# Mutating a minibinder against 5-formyltetrahydrofolate cyclo-ligase

The target is 5-formyltetrahydrofolate cyclo-ligase from Absicoccus.

Target sequence: MNPIHVMNKQELRKSIQAKRKVLSDSYQKDASQKILSYILQSDAYKKAQTLFIFVSMKGEVNTHPLIEKAWKDGKTVVVPRCESKGIMHAYQIQSWKDVQPRTWGILEPIDTTTYIPVHQIDLAIVPCCTCNEKGQRLGFGGGFYDRYLEHQSMIKMMVCFHELMCEEIPVDDHDIVMDMIVSEIGINNKKQ

Starting binder sequence: MDEEDDFEDLYEYLSNYVDEDNDDKFYTALKDAYFNTGSIDAIRKVYAEYANEGDKEVAPFVFR

All the structures and binding effects below are computed predictions, and none has been measured.

## 1. L10Q

The first candidate mutates Leu10 in binder helix 1, which only grazes target Gly141 and Gly142. L10Q is predicted to leave the binder less able to bind, so the starting design remains the parent.

Gln10 gains a backbone hydrogen bond with target Gly141, but packing is lost elsewhere against target Gly142, Phe144 and Lys85. Those losses probably outweigh the new bond.

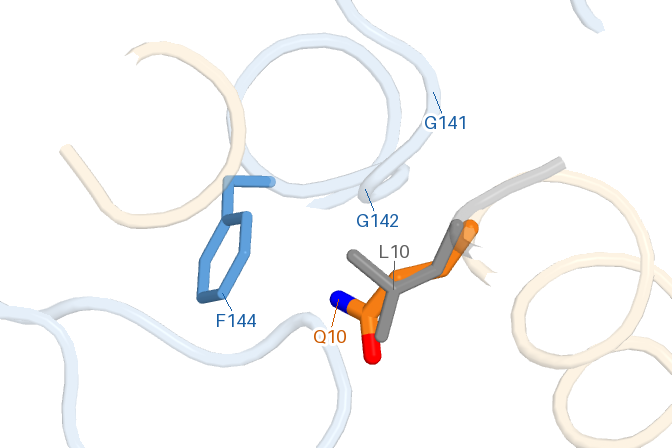
L10Q beside target Gly141, Gly142 and Phe144, with the old side chain gray, the new one orange and target residues blue. The close-ups each come from a single predicted structure, whose polar contacts are dashed; a bond that most other predictions lack is treated as absent in the text.

## 2. Y34L and A59G

Tyr34 in binder helix 2 rests against target Lys85, while Ala59 in binder helix 4 makes no lasting contact. With Y34L and A59G, the binder is expected to bind far less tightly.

No reliable bound structure emerges. Losing the aromatic ring could hurt, as could putting flexible glycine in a helix, but the effects cannot be separated.

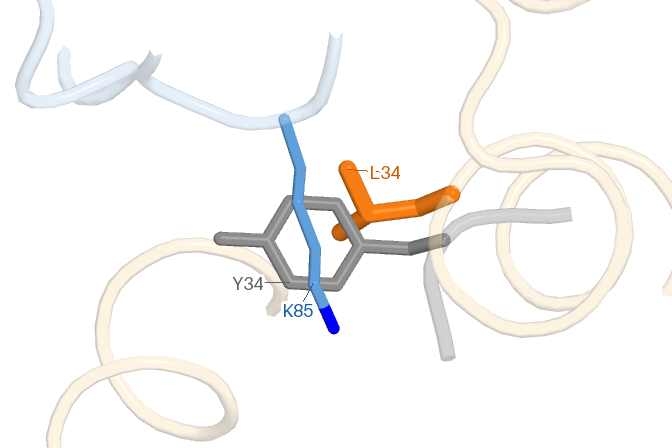
Y34L with target Lys85.

## 3. P60R

Pro60 in binder helix 4 lies against target Trp104. With P60R in place, the binder is predicted to outperform the parent, and it becomes the new parent.

Arg60 still touches target Trp104, adds Met57 and Ile106, and hydrogen bonds to the target backbone at Lys58. Binder Ser15 and Asn16 also gain hydrogen bonds to target Gln10. Arginine likely fits because its long stem covers hydrophobic surface while its tip reaches a backbone oxygen.

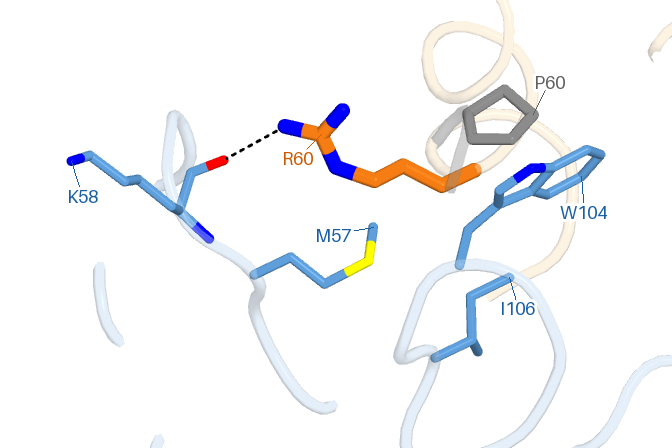
P60R among target Met57, Lys58, Trp104 and Ile106.

## 4. F35E, F61L and R64N

Binder Phe35 in helix 2 brushes target Lys85, and binder Phe61 in helix 4 sits against target Arg20, Glu60 and Phe140. The binder's terminal Arg64 contacts target Phe54, Met57, Ile106 and Pro127 and forms a salt bridge with Glu60. Our model suggests that F35E, F61L and R64N together severely hinder recognition of the target.

The candidate cannot be placed with confidence. Shrinking the well-engaged Phe61 and Arg64 is a plausible cause.

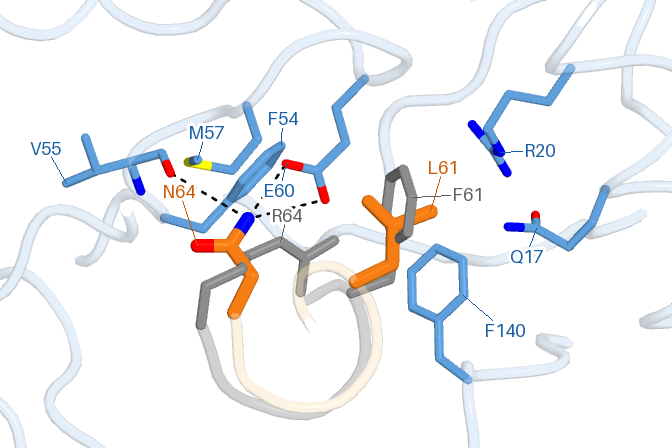
R64N and F61L near target Arg20, Phe54, Met57, Glu60 and Phe140.

## 5. D9Y, G38Y and Y47W

In the binder, Asp9 of helix 1 forms a salt bridge with target Arg13, loop residue Gly38 skims target Ser84 and Lys85, and Tyr47 of helix 3 leans on target Trp104. The D9Y, G38Y and Y47W candidate is predicted to be much less able to bind.

There is no dependable complex to inspect. All three mutations add bulk and one removes a charge pair, so crowding or lost attraction may be responsible.

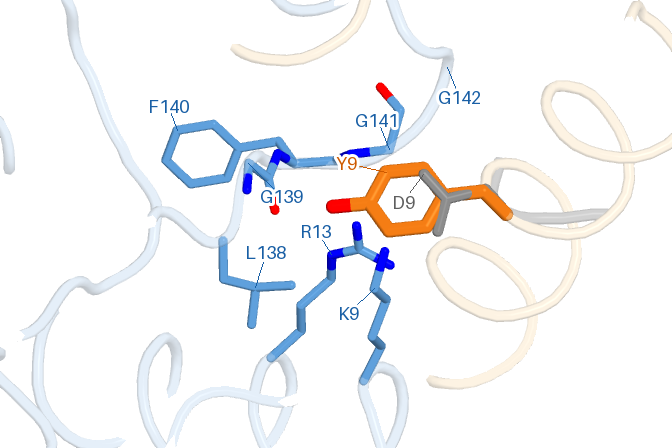
D9Y laid onto the parent's pose, near target Lys9, Arg13, Phe140 and Gly141.

## 6. G38D, R60L and R64M

This candidate mutates binder Gly38, beside target Ser84 and Lys85, and binder Arg60 and Arg64, which both cover target Met57 and Ile106. With G38D, R60L and R64M, binding is expected to be far weaker.

No convincing pose is found. Leucine and methionine are hydrophobic enough for this patch but cannot reproduce the arginines' polar bonds, which may explain the drop. Aspartate could also strain the loop.

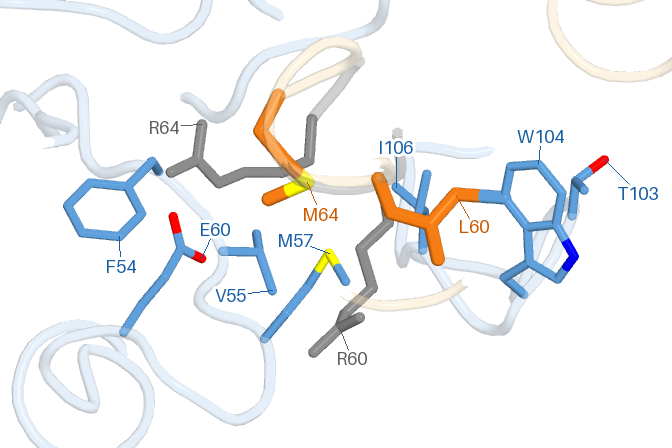
R64M and R60L near target Phe54, Met57, Glu60, Trp104 and Ile106.

## 7. S15K, R44A and F61Y

Binder Ser15 in helix 1 hydrogen bonds to target Gln10. Binder Arg44 in helix 3 touches target Thr103 and Trp104 and pairs with Glu108, while binder Phe61 meets target Arg20, Glu60 and Phe140. With S15K, R44A and F61Y in place, the binder is predicted to fall far short of the parent.

Lys15 finds no steady partner, and Ala44 keeps only target Trp104. Tyr61 gains a hydrogen bond to the target's Lys58 backbone, so the other two mutations look the likelier culprits.

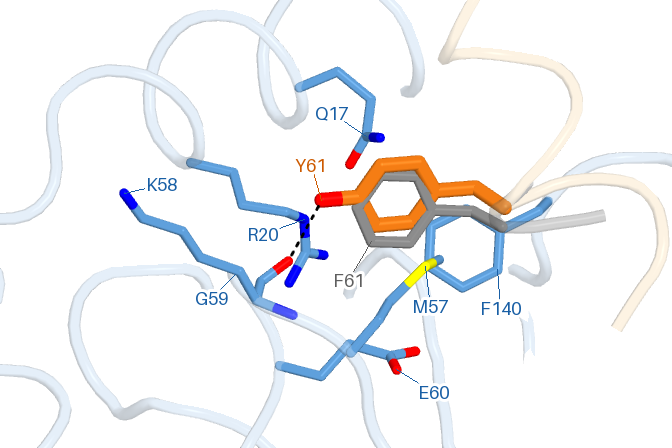
F61Y near target Arg20, Met57, Lys58 and Phe140.

## 8. F61V

Here binder Phe61, against target Arg20, Glu60 and Phe140, is mutated alone. Our model suggests that F61V greatly hinders recognition.

Val61 touches target Met57, Glu60 and Phe140 but no longer reaches Arg20, and binder helix 1 loses hydrogen bonds to target Gln10. A short, branched side chain probably cannot fill the space the ring occupies.

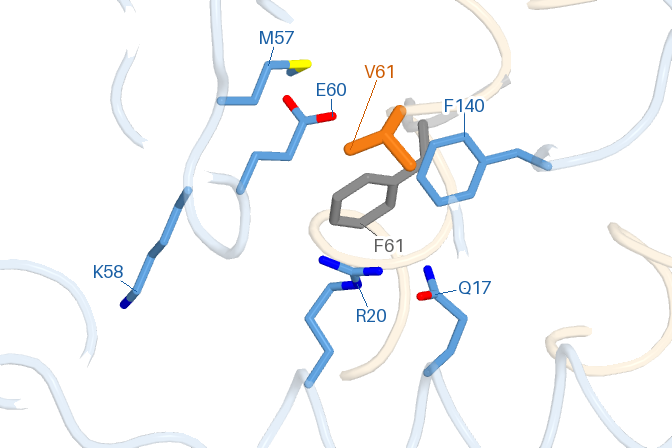
F61V near target Arg20, Met57, Glu60 and Phe140.

## 9. D6Y and I40V

Asp6 in binder helix 1 touches target Gly142 and forms a salt bridge with Arg147. Ile40 in binder helix 3 contacts target Cys82, Ser84 and Phe144. D6Y with I40V is predicted to leave the binder better able to bind, and both mutations are carried forward.

Tyr6 lies against target Gly143 and Arg147, and Val40 against target Cys82, Glu83 and Ser84. Target Arg147 now forms a salt bridge with binder Glu3 and a hydrogen bond with binder Tyr34. Surrounding that arginine more fully may be the benefit, though neither mutation is tested alone.

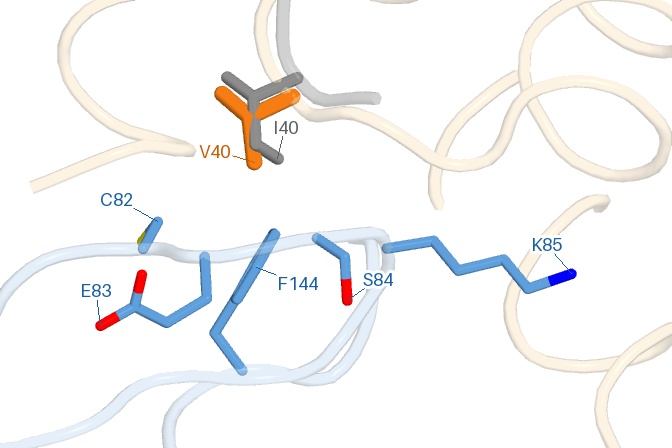
I40V beside target Cys82, Glu83, Ser84, Lys85 and Phe144.

## 10. V40P and R60H

Binder Val40 sits on target Cys82, Glu83 and Ser84, and binder Arg60 spans target Met57, Trp104 and Ile106 while bonding to the Lys58 backbone. With V40P and R60H, the binder is expected to bind less tightly.

His60 preserves the packing but lacks the hydrogen bond, and Pro40 loses target Ser84. Histidine's shorter reach and proline's rigidity could each contribute.

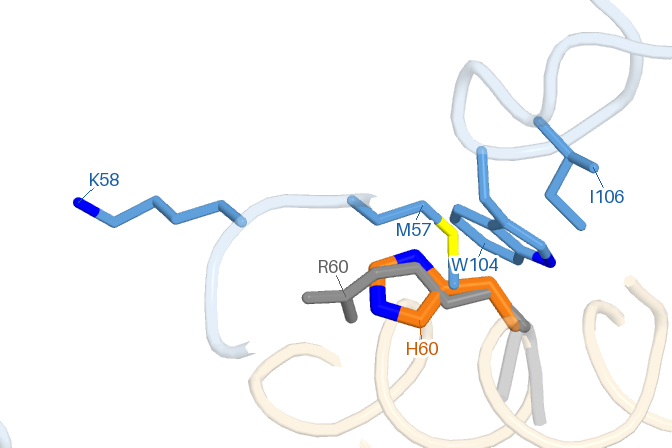
R60H among target Met57, Lys58, Trp104 and Ile106.

## 11. F61Y

This mutation adds a hydroxyl to binder Phe61, the ring facing target Arg20, Glu60 and Phe140. With F61Y in place, the binder is predicted to roughly match the parent, which is retained.

Tyr61 keeps those contacts and adds target Met57 and a hydrogen bond to the Lys58 backbone. The bond may only repay the cost of stripping water from the hydroxyl. This also points to S15K or R44A in candidate 7, although the parent there differs.

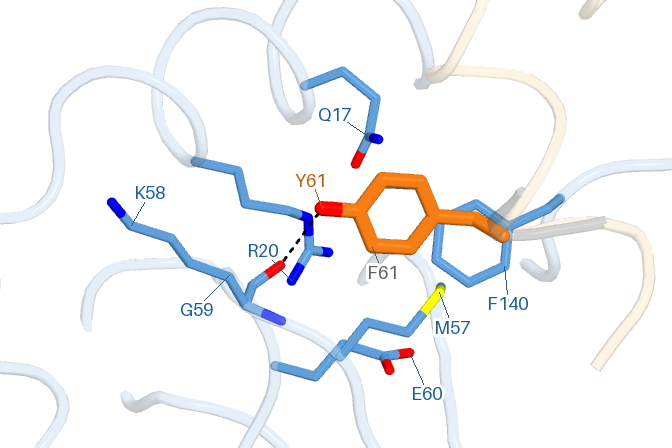
F61Y with target Arg20, Met57, Lys58, Glu60 and Phe140.

## 12. Y6K and F35L

Binder Tyr6 rests on target Gly143 and Arg147, while binder Phe35 just reaches target Lys85. Our model suggests that Y6K with F35L sharply impairs recognition.

Leu35 keeps its faint contact, but Lys6 puts a positive charge next to target Arg147. Repulsion is the likeliest explanation, though F35L cannot be excluded.

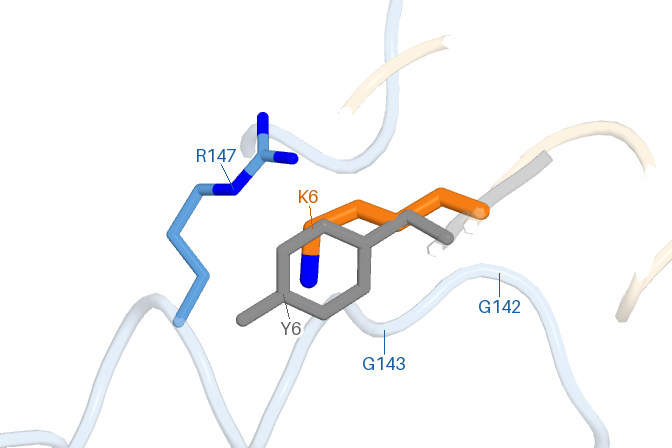
Y6K beside target Gly142, Gly143 and Arg147.

## 13. A48L

Ala48 in binder helix 3 makes only glancing contact with target Trp104. A48L is predicted to leave the binder less able to bind.

Leu48 does settle against the tryptophan, but binder Tyr13 loses its hydrogen bond to target Gln17, binder Ile43 leaves target Lys85, and binder Arg44 parts from target Glu108. The extra bulk seems to displace other contacts.

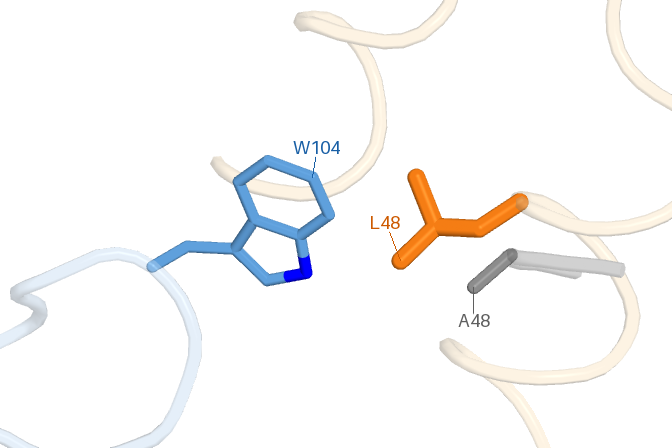
A48L with target Trp104.

## 14. E3Y, Y13M and Y17F

All three positions lie in binder helix 1. Glu3 touches target Lys85 and pairs with Arg147, Tyr13 contacts target Arg13 and Phe140 and hydrogen bonds to Gln17, and binder Tyr17 grazes target Arg13, Lys14 and Gln17. With E3Y, Y13M and Y17F, weaker binding is expected.

Tyr3 trades the salt bridge for a hydrogen bond and packing, Met13 loses target Gln17, and Phe17 has no stable contact. Binder Tyr34 also loses its hydrogen bonds. A thinner polar network is the probable cost.

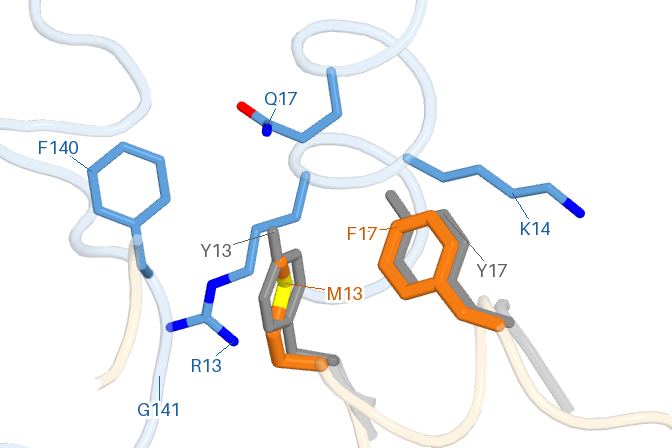
Y13M and Y17F near target Arg13, Lys14, Gln17 and Phe140.

## 15. N16L

Asn16 in binder helix 1 touches target Gln10 and Lys14, hydrogen bonding to the glutamine's side chain and backbone. With N16L in place, the binder is predicted to underperform the parent.

Leu16 touches the same residues, but its side chain cannot hydrogen bond. This polar patch apparently needs more than a partner of the right size.

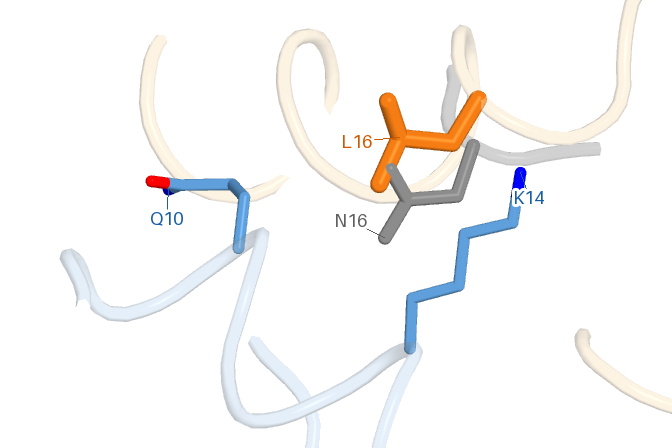
N16L beside target Gln10 and Lys14.

## 16. I43M, R44Y and G54E

In binder helix 3, Ile43 meets target Lys85, while Arg44 touches target Trp104 and pairs with Glu108 but sits near the target's positive Arg102. Gly54 in binder helix 4 has no steady contact. Our model suggests that I43M, R44Y and G54E enhance recognition, and all three are kept.

Met43 stays on target Lys85, and Tyr44 covers target Thr103 and Trp104. Glu54 only brushes target Lys21, but binder Glu57 gains a salt bridge to it, and binder Val40 and Asp41 close in on target Trp104. Relieved repulsion, fuller packing and a steadier helix 4 may all contribute.

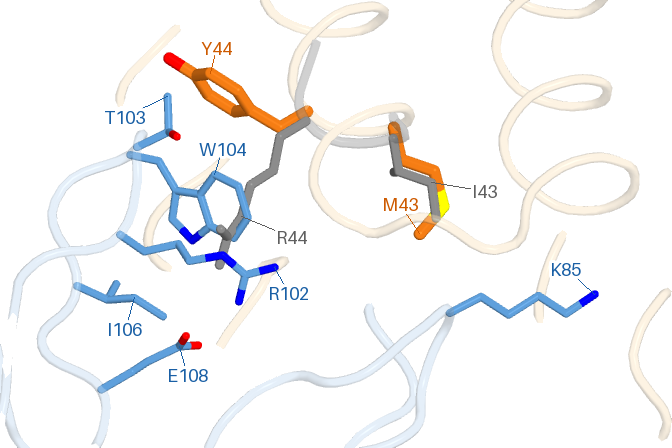
R44Y and I43M near target Lys85, Arg102, Thr103, Trp104 and Glu108.

## What this target wants from a binder

Candidate 16 is the best design overall, carrying D6Y, I40V, I43M, R44Y, G54E and P60R. It is predicted to bind far better than the starting design.

Final binder sequence: MDEEDYFEDLYEYLSNYVDEDNDDKFYTALKDAYFNTGSVDAMYKVYAEYANEEDKEVARFVFR

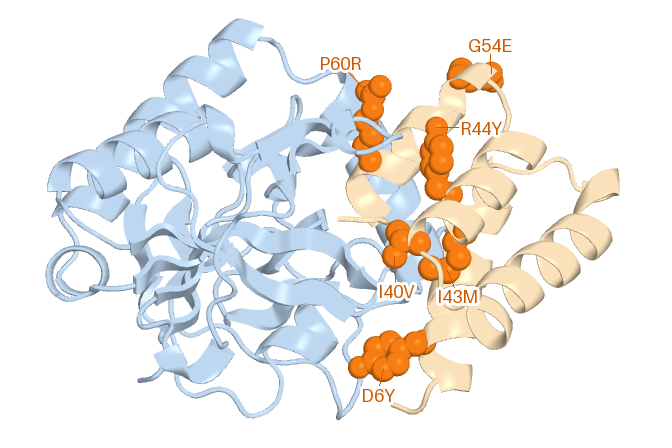
The final complex, with the target pale blue, the binder pale orange and side chains that differ from the start as orange spheres.

The clearest lessons come from single mutations. The predictions favor arginine at binder position 60, lying across target Met57 and Trp104 with a hydrogen bond to nearby backbone. At position 61 they favor an aromatic ring against target Arg20 and Phe140, with phenylalanine and tyrosine about equal. Position 16 does better with hydrogen-bonding asparagine than with leucine.

Combined mutations give less certain guidance. They favor surrounding target Arg147 with binder Glu3, Tyr6 and Tyr34, and target Trp104 with binder Val40 and Tyr44. They also support keeping binder Tyr13 and the salt bridges from binder Asp9 to target Arg13 and from binder Arg64 to target Glu60.

The predictions disfavor valine at binder position 61, glutamine at 10 and leucine at 48. They also suggest avoiding positive charge beside target Arg147 or Arg102, and avoiding purely hydrophobic replacements for side chains that both pack and make polar bonds.